# Editing a minibinder against a Mesorhizobium DUF4189 domain-containing protein

Target sequence: MAGSQGDKRFPPTLPDSPKDPCTKAWKAYVAAGGHSAYAITPYSRVRDIFVICGSSLNAKTQAAAEEKAMASCVRTRDSYKGKINIGGVCEIAASK

Starting binder: HLRSKLEIYEDKDGYINIAASVIDDNGNVGTVISARRSKDDVEEIRRLARLFKEELEKLAAEEN

All structures and outcomes here are computed predictions, not laboratory measurements.

## E62->F

Q: What does E62->F do in the binder's helix?

A: Predicted binding is unchanged. Glutamate forms a salt bridge with target R75, whereas phenylalanine rests against that arginine, apparently an even trade. The start remains the working design.

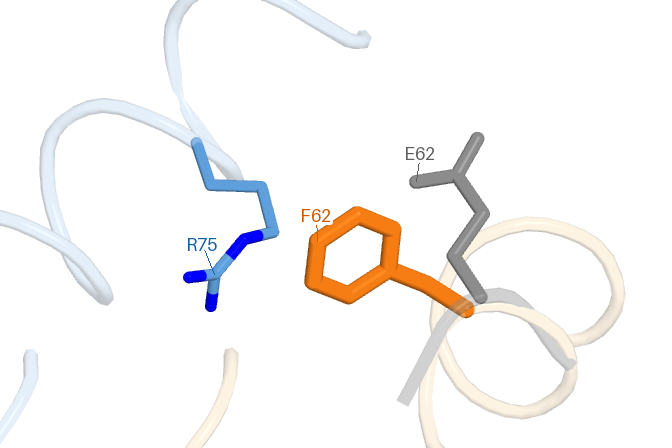
E62->F beside target R75, with the old side chain gray, the new one orange and target residues blue. Throughout, dashed lines are the polar contacts of just the one model drawn; the text goes by what most predictions agree on, which may be fewer bonds.

## G30->V

Q: How does G30->V, in the binder's third strand, fare?

A: Predicted binding is greatly improved, and this candidate becomes the working design. Glycine's backbone hydrogen-bonds to target T76; valine instead pairs backbone to backbone with target S55, taking over from binder V29. Next door, binder T31 gains hydrogen bonds to the backbone of target C53 and S72. Replacing flexible glycine probably steadies the strand.

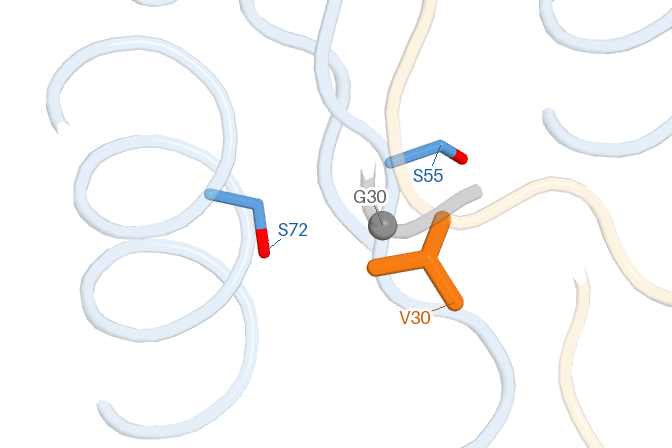
G30->V with target S55 and S72.

## Y9->W + E63->M

Q: What follows from Y9->W in the first strand plus E63->M in the helix?

A: The candidate is a better predicted binder, and both edits carry forward. Tryptophan keeps tyrosine's contacts with target S17, K19 and D20, reaches P21, and hydrogen-bonds to S17 instead of D20. Methionine lies against target R75, which loses its salt bridges to binder positions 62 and 63. Broader packing may help, but neither edit can be credited alone.

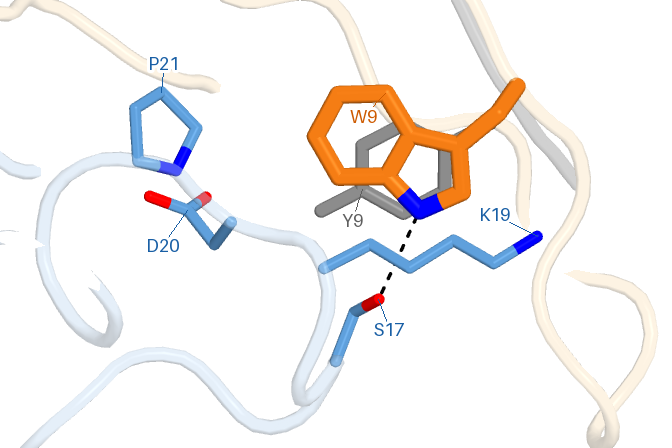
Y9->W with target S17, K19, D20 and P21.

## K5->A + V32->A

Q: What happens with K5->A + V32->A, in the first and third strands?

A: Predicted binding holds level, so the working design stays. Binder position 5 has no lasting target contact either way. Alanine at 32 loses valine's packing against target C22 and C53 but keeps P21 and the backbone bond to C53. Binder S21 and V29 now meet target P21, perhaps compensating.

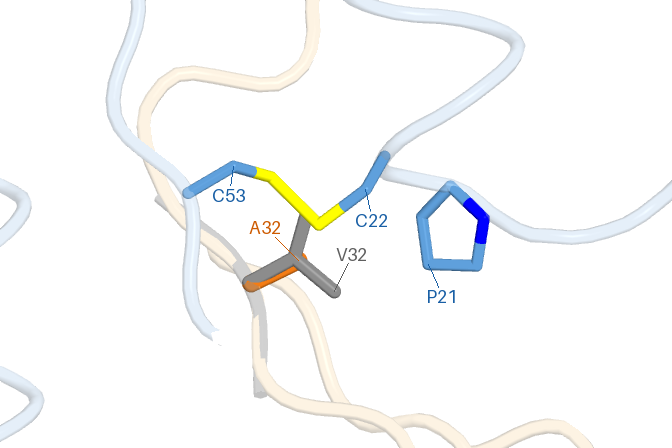
V32->A with target P21, C22 and C53.

## V32->M

Q: How does V32->M compare with the working design?

A: It is a poorer predicted binder, and valine stays. Methionine touches the same target residues, P21, C22 and C53, and keeps the backbone bond, so the contacts do not explain the drop. A longer side chain may fit awkwardly beside the paired strands.

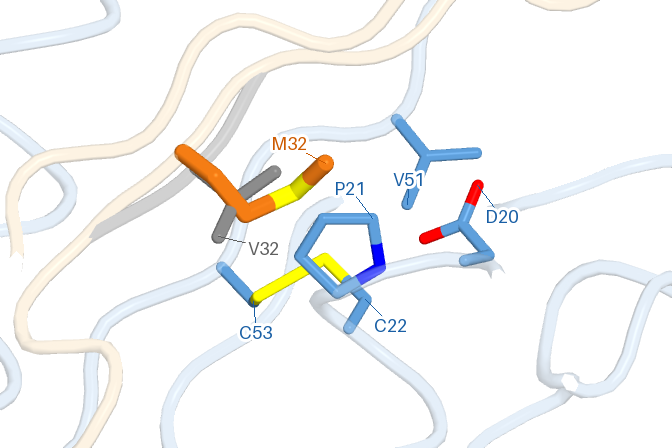
V32->M with target D20, P21, C22, V51 and C53.

## L51->I

Q: What is the effect of L51->I in the helix?

A: Predicted binding is about the same, and leucine is retained. Both side chains touch target Y80, while isoleucine exchanges target K83 for I84. Either hydrophobic shape seems to suit this patch.

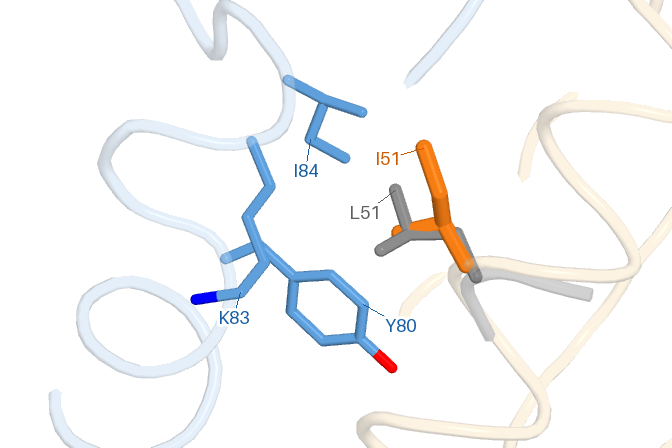
L51->I with target Y80, K83 and I84.

## V32->K + R36->Y

Q: What do V32->K + R36->Y do in the third strand?

A: Predicted binding is sharply reduced, and neither edit is kept. Lysine retains valine's contacts but brings length and charge to the largely nonpolar patch of target P21, C22 and C53. Tyrosine gives up arginine's salt bridge with target D16, hydrogen-bonds to D20 and touches Y43 and I49. Lysine is a plausible cause, though the pair does not isolate it.

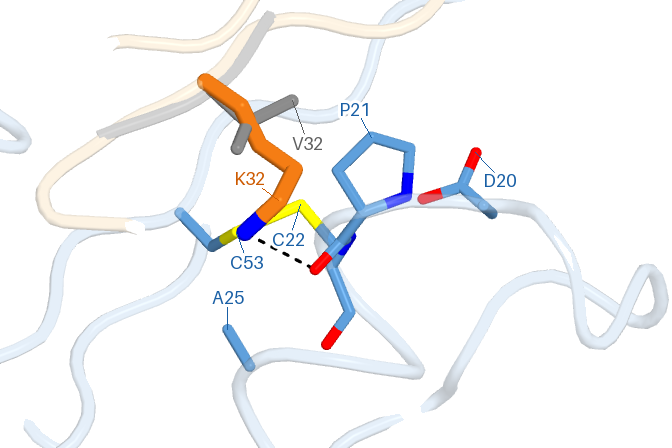
V32->K with target D20, P21, C22, A25 and C53.

## E55->T + L56->A

Q: How do the neighboring helix edits E55->T + L56->A fare?

A: Predicted binding is improved, and both join the working design. Threonine stays against target Y80 but loses glutamate's salt bridge with K83; position 56 only grazes Y80 before and after. Binder K58 no longer sits near target K83, and binder E62 regains its bridge to target R75. Those charge shifts may help, although each edit's share is unknown.

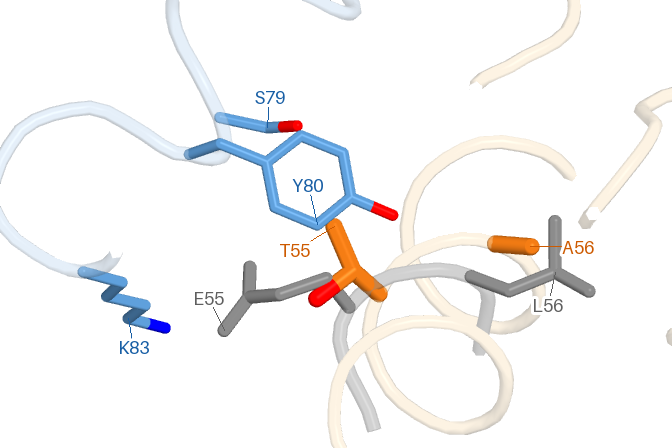
E55->T + L56->A with target S79, Y80 and K83.

## V32->F

Q: What comes of placing a ring in the third strand with V32->F?

A: The result is a much poorer predicted binder, which is set aside. Phenylalanine keeps valine's contacts and extends to target A25, which binder V29 stops touching. The ring probably crowds a site with little spare room.

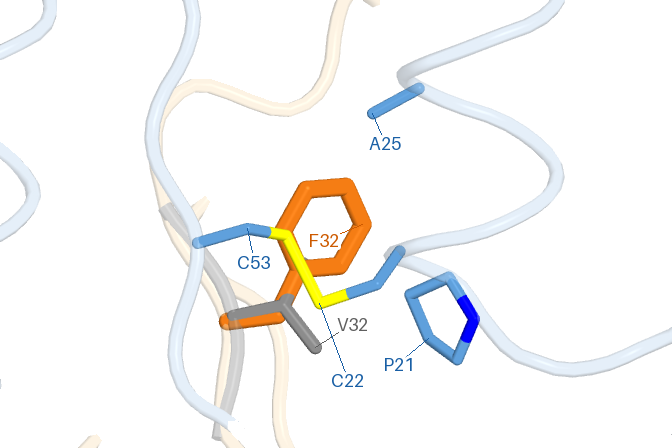
V32->F with target P21, C22, A25 and C53.

## M63->A

Q: What does M63->A do at the end of the helix?

A: It leaves predicted binding unchanged, and methionine stays. Alanine loses the contacts with target S72 and R75, suggesting that they are dispensable. The earlier paired gain may therefore owe more to binder W9, or to removing E63, than to methionine itself.

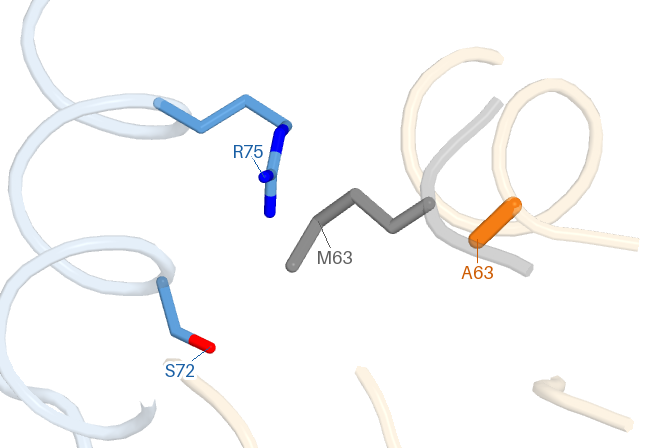
M63->A with target S72 and R75.

## V29->S + I33->W

Q: What happens with V29->S in a loop plus I33->W in the third strand?

A: Predicted binding is greatly reduced, so both are dropped. Serine only brushes target A25, where valine sat firmly. Tryptophan loses isoleucine's packing against target I52 and Y80 and scarcely reaches F50 and V51. Binder A35 also loses target F50. Disrupted hydrophobic packing is the likely reason, and either edit could contribute.

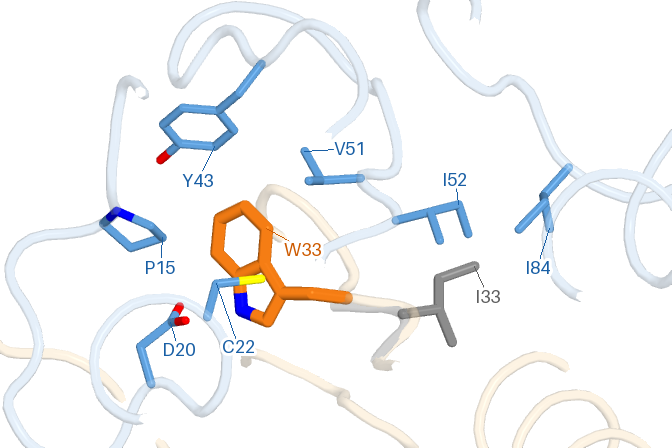
I33->W with nearby target residues, including V51, I52 and I84.

## V30->Q + R47->W

Q: How does V30->Q in the third strand fare with R47->W in the helix?

A: This candidate is a comparable predicted binder and is not adopted. Glutamine preserves the backbone bond to target S55, while tryptophan settles against target I84, which arginine only skimmed. Position 30 may depend more on backbone shape than on valine specifically.

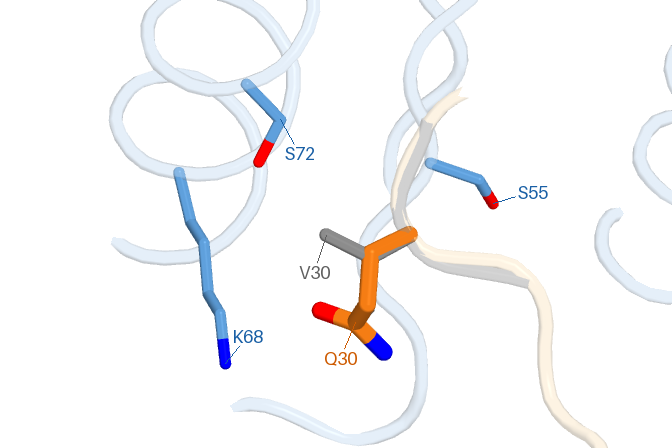
V30->Q with target S55, K68 and S72.

## N17->D

Q: What does adding a charge to the second strand with N17->D do?

A: Predicted binding is unchanged, and asparagine stays. Both residues make only glancing contact with target S17, so the position seems peripheral.

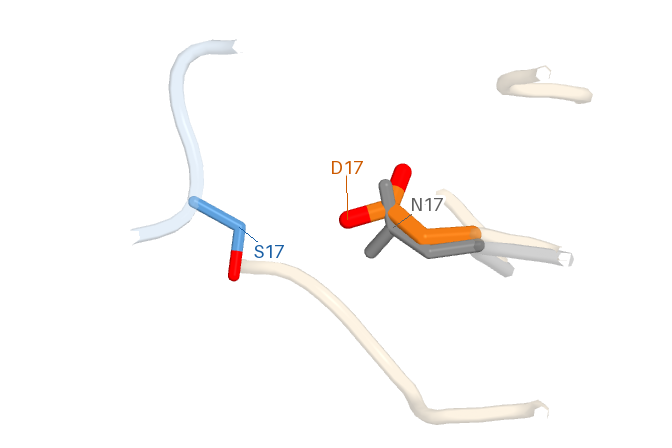
N17->D with target S17.

## N17->H + V32->A

Q: What about the strand edits N17->H + V32->A?

A: Predicted binding stays level, and neither is kept. Histidine loses the faint contact with target S17. Alanine again gives up packing against target C22 and C53 while keeping its backbone bond, and binder S21 and V29 close in on target P21.

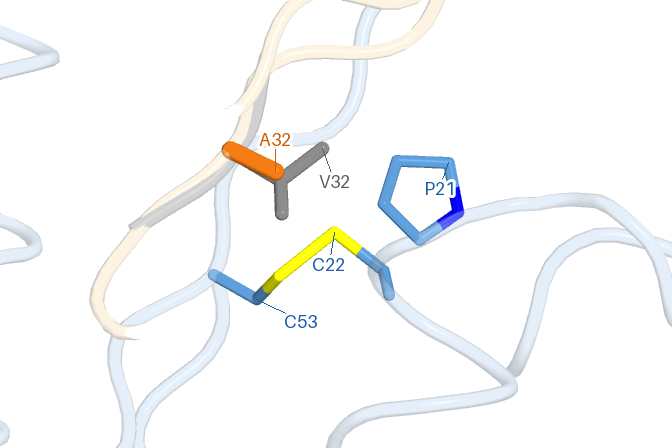
V32->A with target P21, C22 and C53.

## V32->A + L51->I

Q: How do V32->A + L51->I behave together?

A: Predicted binding is essentially unchanged, so the working design stands. Alanine again keeps target P21 and the backbone bond to C53. Isoleucine adds target I84 to leucine's Y80 and K83. Both edits appear tolerated without offering an advantage.

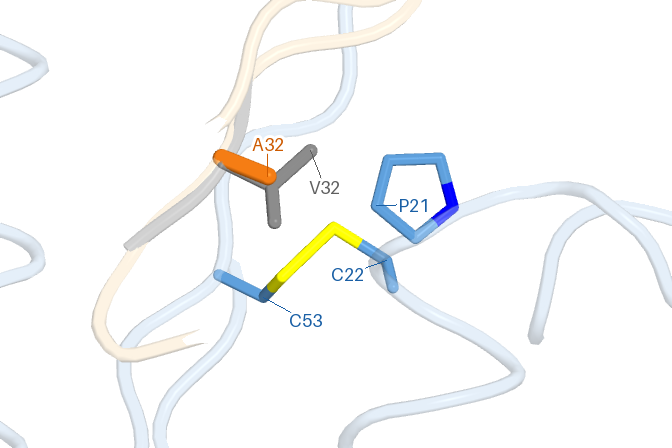
V32->A with target P21, C22 and C53.

## A19->S + R36->E

Q: What results from A19->S + R36->E, in the second and third strands?

A: The candidate is a similar predicted binder and is not carried forward. Serine touches target P21 as alanine does. Arginine makes only marginal contacts here, whereas glutamate forms a salt bridge with target R45 and hydrogen bonds with Y43 and the I49 backbone. Binder D13 now lies near target D16, and that repulsion may offset the gains.

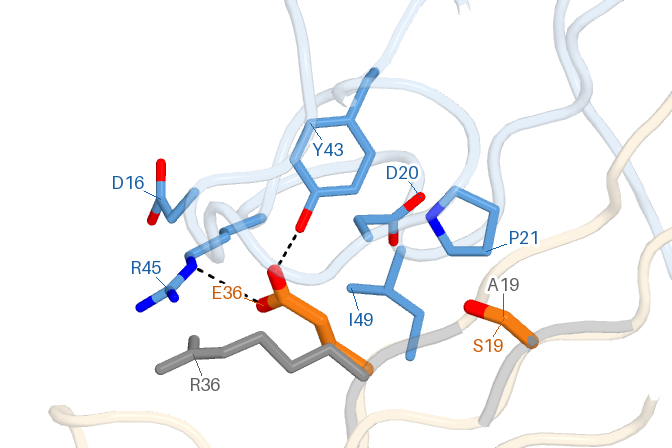
A19->S + R36->E with target D16, D20, P21, Y43, R45 and I49.

## T31->S

Q: What does removing a methyl group with T31->S do in the third strand?

A: Predicted binding is unchanged, and threonine stays. Serine loses the hydrogen bonds to the backbone of target C53 and S72, but still touches S72 and hydrogen-bonds to T76. A small hydroxyl side chain seems sufficient.

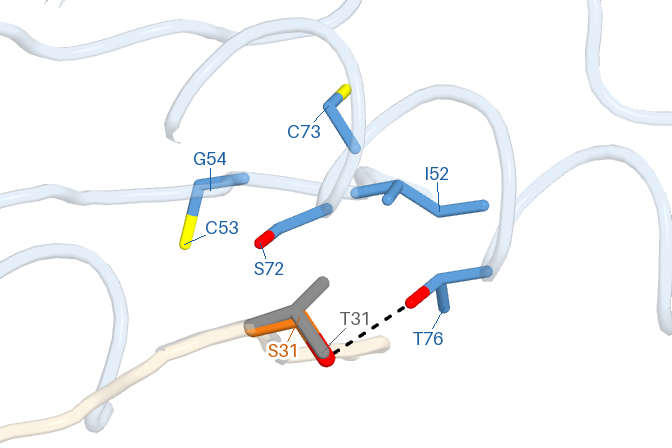
T31->S with nearby target residues, including C53, S72 and T76.

## G30->V + Y9->W + E63->M + E55->T + L56->A

The last working design is the best overall and a far better predicted binder than the start, with a confidently modelled interface.

Final binder: HLRSKLEIWEDKDGYINIAASVIDDNGNVVTVISARRSKDDVEEIRRLARLFKETAEKLAAEMN

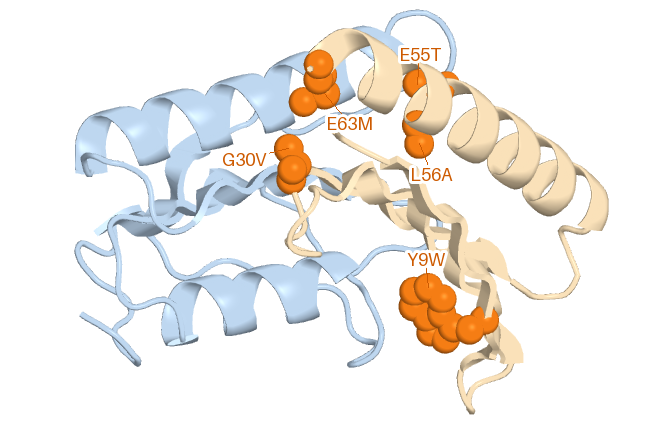
The final complex, with the target pale blue, the binder pale orange and side chains that differ from the start as orange spheres.

## What this target wants from a binder

The predictions favor a strand whose backbone at binder positions 30, 32 and 34 pairs with target S55, C53 and V51. Valine is preferred to glycine at 30, where glutamine also appears tolerated. Threonine or serine suits 31, and valine or alanine suits 32.

Around that strand, the favored designs keep hydrophobic cover: binder V29 on target A25, binder I33 on target I52 and Y80, and binder A35, L48, L51 and F52 across target F50 and Y80. They also carry binder W9 against the target's S17 to D20 loop and T55 with A56 in the binder's helix, though these gains come from paired edits. Binder positions 17, 62 and 63 look permissive.

The predictions argue against long or bulky side chains at binder position 32 and against combining V29->S with I33->W. Extra salt bridges are no guarantee of improved predicted binding.